# Side-chain changes in a nanobody against a DUF7448 domain-containing protein

The surface this nanobody covers on its target, a DUF7448 domain-containing protein, is made of strands and adjoining loops, where acidic side chains lie among small and nonpolar ones.

Target sequence: MINYGTKEQLKEQLLYKRIIKWAGDCLELEDGTIVTIEESEQDCCASAGGEFKDVKLDAVITDVEFGELEVVEGDEDFGEYSMRNTVTLYHNQNPIAIADCEADAGNGGYYYSVCSLVIKNVHYKVVEA

Starting nanobody: QWQLVESGGGLVQAGGSLRLSCTASGFTLSSYRVGWYRQTAGNEREWVAFILRDDWTVVADSVKGRFTISRDNAKNTVYLQMNSLKPEDTAVYYCAAREEGKLEISWGQGTPVTVSS

Predicted structure:
Amino acid sequence: MINYGTKEQLKEQLLYKRIIKWAGDCLELEDGTIVTIEESEQDCCASAGGEFKDVKLDAVITDVEFGELEVVEGDEDFGEYSMRNTVTLYHNQNPIAIADCEADAGNGGYYYSVCSLVIKNVHYKVVEA
Amino acid sequence: QWQLVESGGGLVQAGGSLRLSCTASGFTLSSYRVGWYRQTAGNEREWVAFILRDDWTVVADSVKGRFTISRDNAKNTVYLQMNSLKPEDTAVYYCAAREEGKLEISWGQGTPVTVSS
Repeated sequence: MINYGTKEQLKEQLLYKRIIKWAGDCLELEDGTIVTIEESEQDCCASAGGEFKDVKLDAVITDVEFGELEVVEGDEDFGEYSMRNTVTLYHNQNPIAIADCEADAGNGGYYYSVCSLVIKNVHYKVVEA
Repeated sequence: QWQLVESGGGLVQAGGSLRLSCTASGFTLSSYRVGWYRQTAGNEREWVAFILRDDWTVVADSVKGRFTISRDNAKNTVYLQMNSLKPEDTAVYYCAAREEGKLEISWGQGTPVTVSS
């Protein structure tokens, strides 16, 4: 039973805080908030995940934007495909962190997975396949 | 080839302690993000504690001050020291590792922990 939040709730958790530490799929904000990228749901052989990129420490988050869904085909001989999306954190007009997320549909494209940003056990869906 | 093997779970009374171990074989944990998740029946798996590169540790608010994560690279093992246990800590505890640059997480099979009142 996954508690999915809204994009507005995600913004409320992130806005006007500084990123003070990060590694891979984990950020720490100045108030102790931990943001992770997690596989919220998966079936069979499907998987989802991501990592943060281009992180600038000590910059204040002033906006949060979801990117556009992008289909990424895998090995066509095996019917694999995945979906990508991003969540970009901005300081004014400058990106200061990019959550680069992917979810695949497993063997033959028959299964599913969900990738989310997670804060205090609330899941903010980024991409699913 | 590669495996994560958890151990140290069991039954303990409230206020007690347990130490969970997660040992890797077939790969070296020192360059991975390694951590613990737990899952109660009918609920989502939640993260508990991670140890990242440069031995940066993060611990969930619900267990902060009670649980400590550490790594012994010589033994290729990560530990979760669980103190002042409460019945709400009852769960199956999973070790998980992610190699830097990969999206997929490698999971152990889980070790049950029961905290009785």

All structures and binding effects here are computed predictions, not measurements. Numbering runs sequentially along each chain rather than following an antibody scheme, and residues belong to the binder unless marked as the target's. CDR1, CDR2 and CDR3 are the nanobody's variable loops. Each design is built on and compared with the current lead, the best so far, which is initially the starting nanobody.

## W56I and L103S

Are W56I and L103S likely to strengthen binding?

Result: No, they probably weaken it. In CDR2, W56 rests against target K21, W22, A23, C26 and E28, while L103 in CDR3 meets target G49 and E102. The variant cannot be placed reliably, but both replacements offer less nonpolar surface, which may explain the loss.

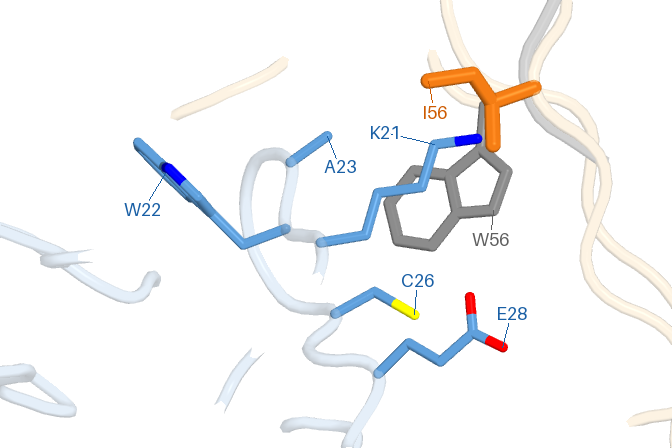
W56I laid onto the lead's pose, with the old side chain gray, the new one orange and target K21, W22, A23, C26 and E28 blue. Each close-up shows one of several predicted models, with close polar atoms joined by dashes; the text goes by what most predictions agree on, which may be fewer bonds.

## R33P, L52F and L103S

What do R33P, L52F and L103S do to predicted affinity?

Result: They lower it. R33 in CDR1 forms a salt bridge with target D25, which proline cannot do. Phenylalanine adds bulk where L52 touches target A23, and serine shortens position 103. No dependable pose emerges, and any of the three could be responsible.

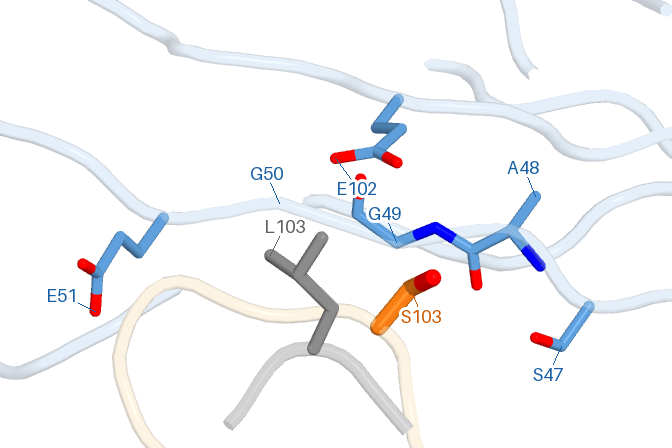
L103S laid onto the lead's pose, near target G49 and E102.

## W56P and G101Y

Claim: the W56P, G101Y variant and the current lead bind about equally. True or false?

Result: False; the variant is predicted to bind worse. Its placement is uncertain, but proline probably cannot cover the patch under W56. Tyrosine also replaces a flexible CDR3 glycine that only grazes target E51.

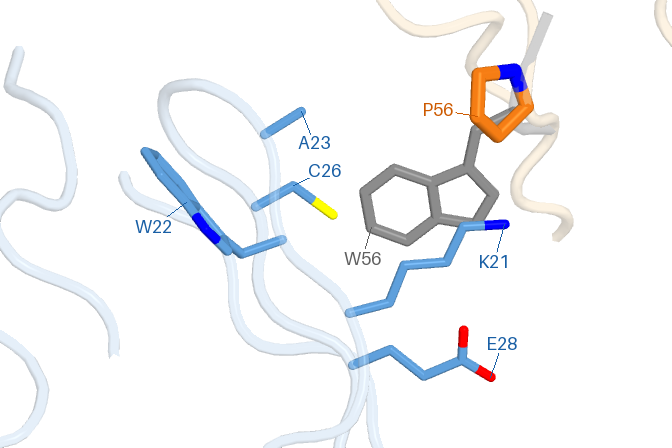
W56P overlaid on the lead's pose beside target W22, A23 and C26.

## W56Q, R98N and E104L

What happens to binding with W56Q, R98N and E104L?

Result: It probably deteriorates. The design gives up both the W56 ring and the charge that pairs R98, in CDR3, with target D25. E104 has only a glancing contact with target S47 to lose. The new side chains cannot be located with confidence.

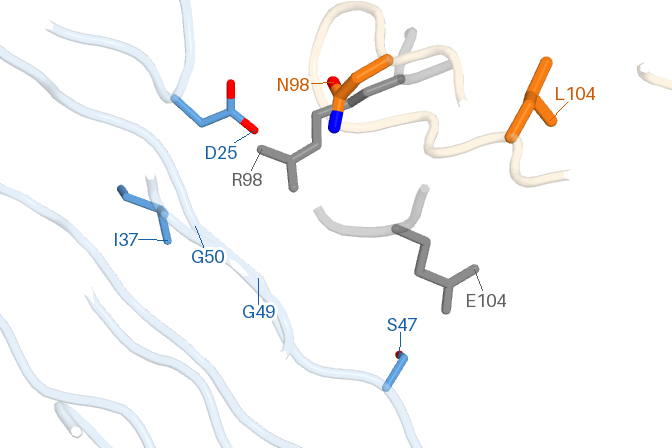
R98N and E104L on the lead's pose, with target D25 and S47.

## F50N, W56D and E104Y

Should F50N, W56D and E104Y be expected to strengthen binding?

Result: No, they probably weaken it. F50 in CDR2 only brushes target T36 and E38, and E104 is similarly peripheral. Aspartate at 56 would put a negative charge near target E28 in place of a broad ring, a plausible penalty, though there is no reliable pose to check.

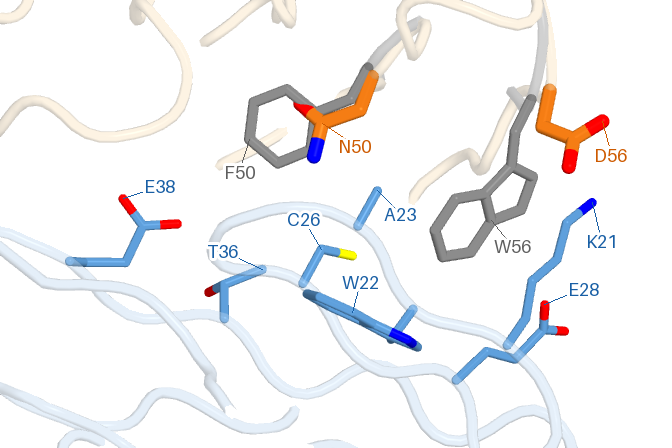
W56D and F50N on the lead's pose, with target A23, E28, T36 and E38.

## R53L and W56I

How do R53L and W56I affect modelled affinity?

Result: They lower it. Both original CDR2 residues lean on target A23, and the variant finds no convincing position. Both replacements are hydrophobic, which suggests that greasiness alone does not satisfy this patch.

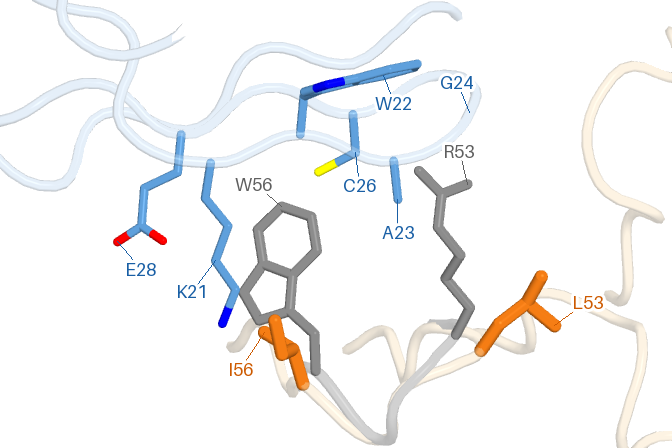
W56I and R53L overlaid on the lead's pose around target A23 and G24.

## L52V and W56I

Claim: L52V with W56I leaves binding about the same. True or false?

Result: False; computed binding is worse. Two side chains that meet at target A23 both shrink. The resulting contacts are uncertain, but the shorter, branched replacements may not reach across the same surface.

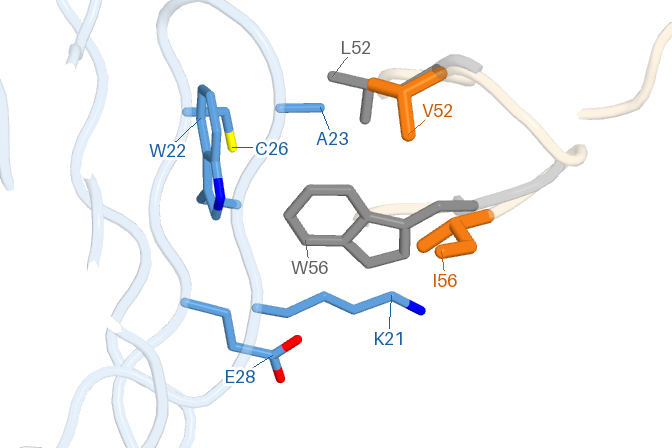
W56I and L52V on the lead's pose, facing target A23 and C26.

## R98H, L103R and E104H

What becomes of binding when CDR3 carries R98H, L103R and E104H?

Result: It probably deteriorates, so the starting nanobody remains the lead. Histidine is mostly uncharged at neutral pH and likely a poor partner for target D25. Arginine at 103 might seem suited to target E102, yet the combination yields no trustworthy pose.

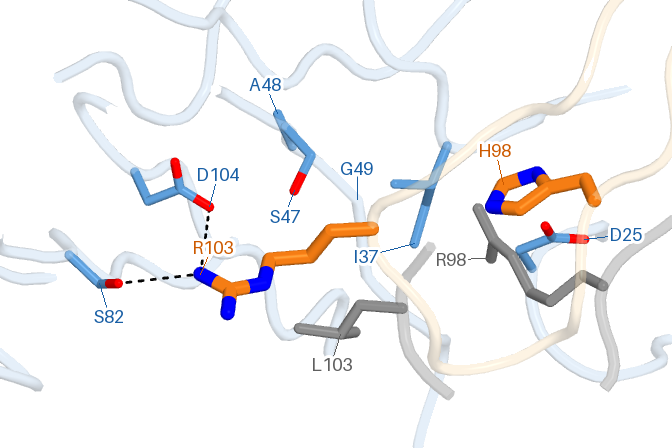
L103R and R98H with target D25, S47, G49 and D104.

## R98K and E100Y

Are R98K and E100Y likely to strengthen binding?

Result: Yes, by a large predicted margin, and this design becomes the current lead. K98 keeps the salt bridge to target D25 and adds a hydrogen bond to the backbone of target G50. E100 has no steady partner, whereas Y100 lies against target A23 and G24. Removing a negative charge near an acidic surface may also help, though the two changes cannot be credited separately.

Elsewhere, F50 settles on target C26, while hydrogen bonds link W56 to target E28 and framework N43 to the backbone of target M1.

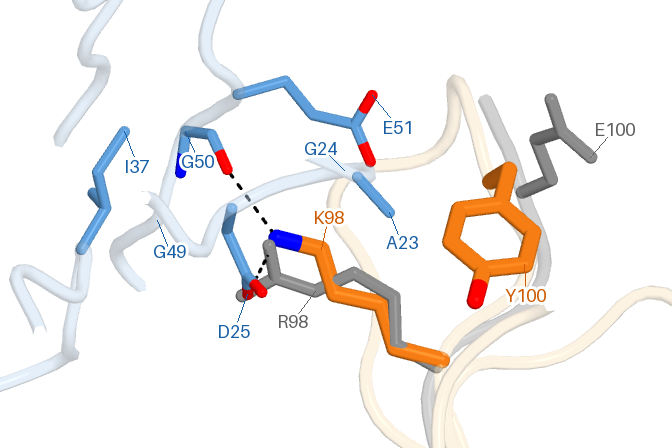
R98K and E100Y with target A23, G24, D25 and G50.

## T57I and E104R

What do T57I and E104R do to predicted affinity?

Result: They raise it, and both are carried forward. R104 donates a hydrogen bond to target S47, where glutamate has no lasting contact. Packing also appears between K98 and target D25, and between L103 and target G50. Position 57 in CDR2 stays off the target, so the contacts point toward E104R without excluding an indirect effect of T57I.

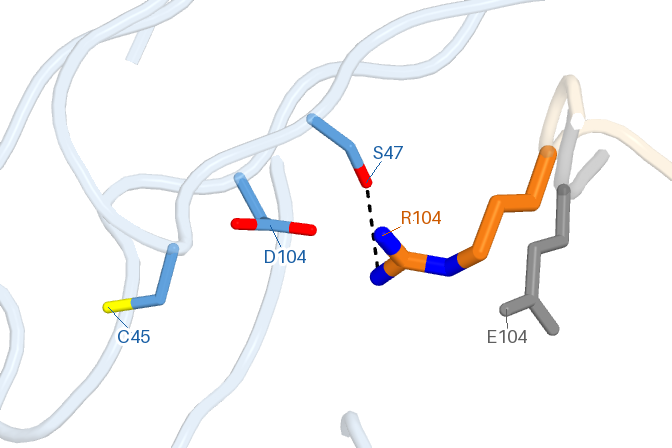
E104R beside target C45, S47 and D104.

## R33T and R104E

Claim: the R33T, R104E variant binds about as well as the current lead. True or false?

Result: False; it is predicted to bind far worse. Threonine cannot keep the salt bridge from position 33 to target D25, and glutamate replaces the arginine bonded to target S47. No clear pose results, but the shift toward negative charge plausibly suits this acidic target poorly.

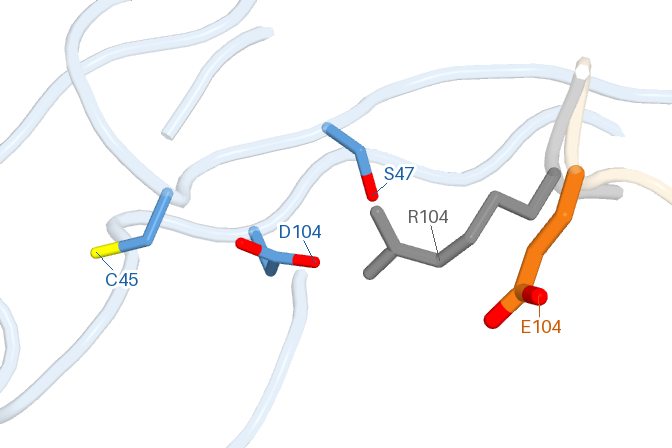
R104E on the lead's pose, near target S47 and D104.

## V58I, L103I and I105T

What happens to binding with V58I, L103I and I105T?

Result: It probably improves, and this design takes over as the current lead. One carbon larger than valine, I58 in CDR2 keeps its contact with target I34 and also reaches target C26, perhaps filling that nonpolar patch better. I103 holds on to target G49 and E102 but leaves target G50. Position 105 has no steady contact either way, and no change is tested alone.

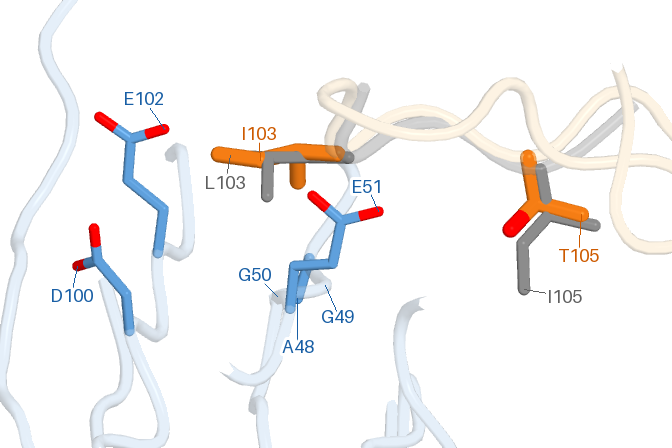
L103I and I105T with target G49, G50 and E102.

## E99I and G101I

Is binding likely to strengthen with E99I and G101I?

Result: No, it probably weakens greatly. Position 99 stays clear of the target, while 101 trades a backbone hydrogen bond to target E51 for packing against it. Despite gains such as a salt bridge from R33 to target E38, W47, F50 and R53 lose contact with target T36, C26 and A23, respectively. Glycine may allow a loop shape that larger residues resist.

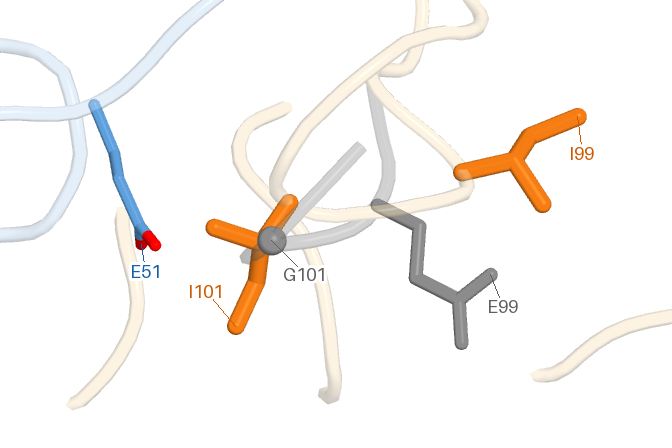
G101I and E99I with target E51, the old binder laid onto the new pose.

## I58D and K98V

What do I58D and K98V do to computed affinity?

Result: They lower it sharply. Aspartate brings charge to the nonpolar patch at target C26 and I34, and valine cannot reproduce lysine's bonds to target D25 and G50. Either could explain why the variant has no credible pose.

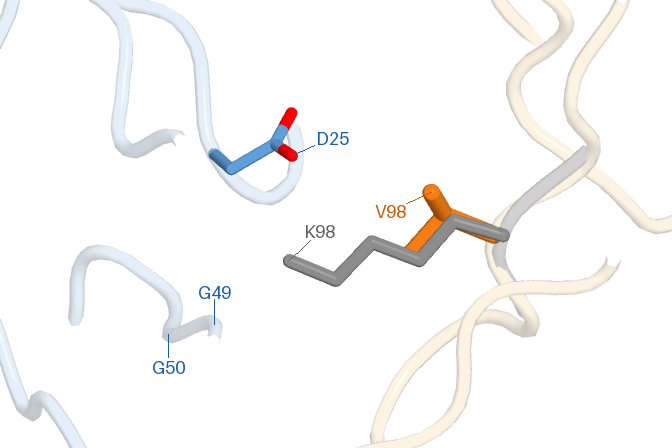
K98V overlaid on the lead's pose, with target D25, G49 and G50.

## R33Y, L52D and W56V

Claim: a design with R33Y, L52D and W56V roughly matches the current lead. True or false?

Result: False; modelled binding is far worse. Y33 touches target G24 and D25 but forms no salt bridge. D52 and V56 retain only target A23, giving up target C26 and the rest of the tryptophan's wide footprint. The binder shifts and picks up other contacts, but framework Y37 loses its hydrogen bond to target E38.

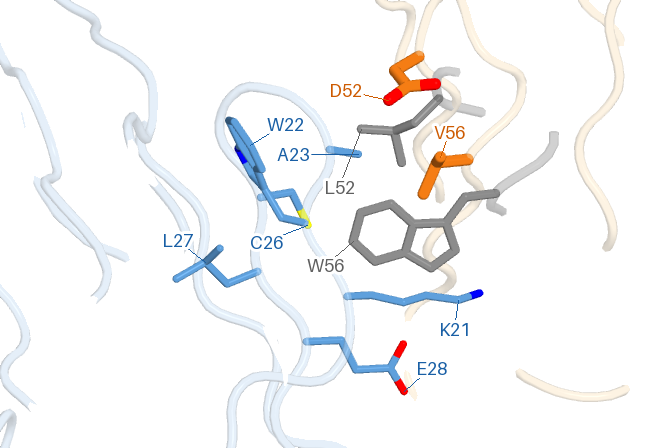
W56V and L52D with target W22, A23, C26 and E28.

## K98V and Y100W

How does binding respond to K98V and Y100W?

Result: It probably deteriorates a great deal. W100 covers target A23 and G24 as tyrosine does, but V98 hardly reaches target D25 and loses the bond to target G50. R33 gains bonds to target I37 and E38, while W47, F50 and R53 lose packing. The missing lysine is the likelier cause, although it is not isolated.

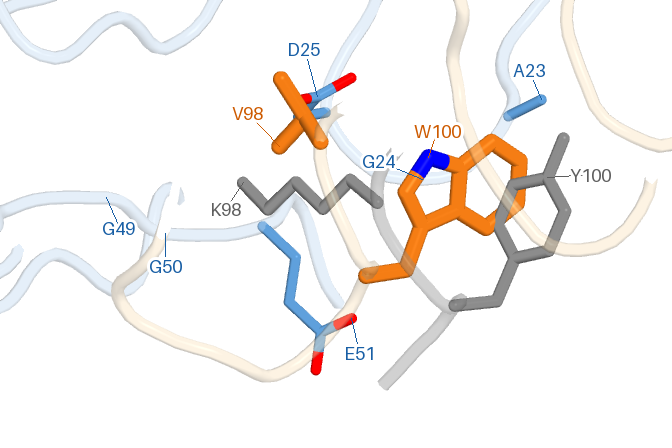
Y100W and K98V with target A23, G24, D25 and G50.

## R53Y and I103Y

Are R53Y and I103Y likely to tighten binding?

Result: No, they probably weaken it severely. Y103 adds packing on target S47 and A48 and a hydrogen bond to target D104. However, position 53 and Y100 both lose target A23, and W56 loses its hydrogen bond to target E28. The losses around CDR2 may outweigh the new contacts.

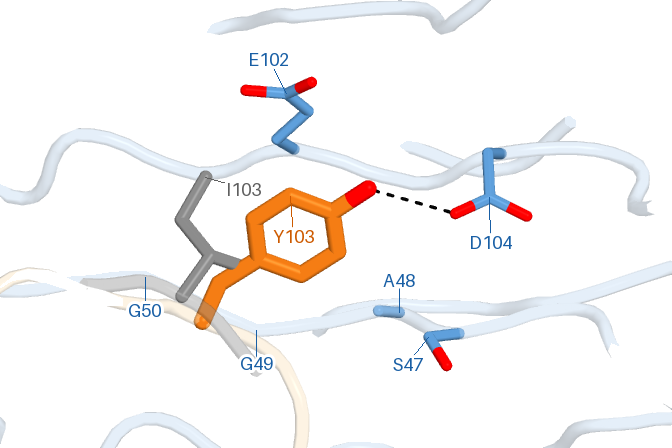
I103Y with target S47, A48, G49, E102 and D104.

## L52R, R53K and I103T

What do L52R, R53K and I103T do to expected affinity?

Result: They lower it greatly. Arginine puts a long, charged chain where leucine fits against target A23 and C26, lysine alters the neighbouring contact with target A23, and threonine offers less surface to target G49 and E102. With no reliable pose, their shares of the loss remain unknown.

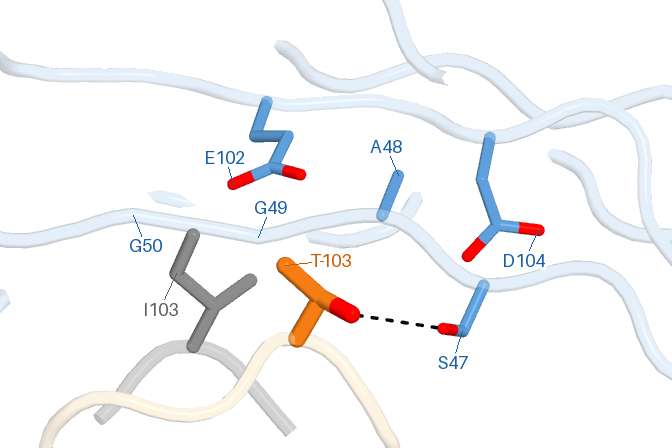
I103T with target G49, G50 and E102.

## What does this target want from a binder?

The best design overall carries T57I, V58I, R98K, E100Y, L103I, E104R and I105T. Its interface is modelled with confidence, and it is predicted to bind far better than the start.

Final sequence: QWQLVESGGGLVQAGGSLRLSCTASGFTLSSYRVGWYRQTAGNEREWVAFILRDDWIIVADSVKGRFTISRDNAKNTVYLQMNSLKPEDTAVYYCAAKEYGKIRTSWGQGTPVTVSS

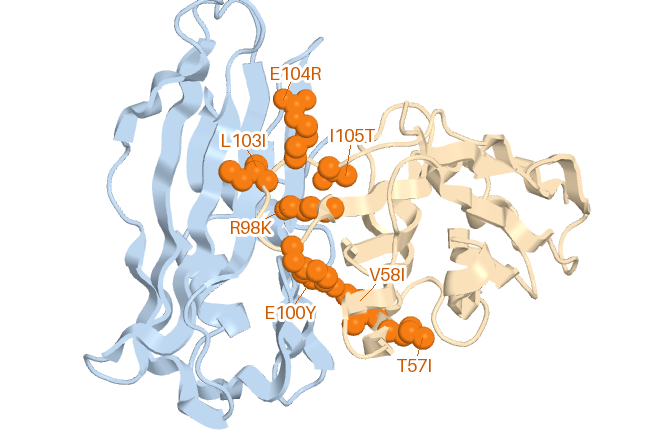
The final complex, with the target pale blue, the binder pale orange and side chains that differ from the start as orange spheres.

Because every design combines changes, preferences at single positions are inferences. The predictions favor positive side chains at target D25, supplied by R33 and K98, with the lysine also bonding to the backbone of target G50. Around target A23, C26 and I34 they favor well-fitted packing: a broad tryptophan at 56, aliphatic L52 and I58, the long R53 and an aromatic Y100. Framework residues extend the interface, with Y37 on target E38, R45 on target E39 and W47 on target I34 and T36.

In CDR3, the predictions also favor glycine at 101 and a medium-sized hydrophobic residue at 103. Arginine appears preferable to glutamate at 104, although its bond to target S47 is not a steady feature of the final model.

They argue against shrinking W56, removing the positive charge at 33 or 98, placing charges at 52 or 58, and adding bulk at 101. They also suggest that a new contact is a poor trade when the packing around target A23 and C26 comes loose with it.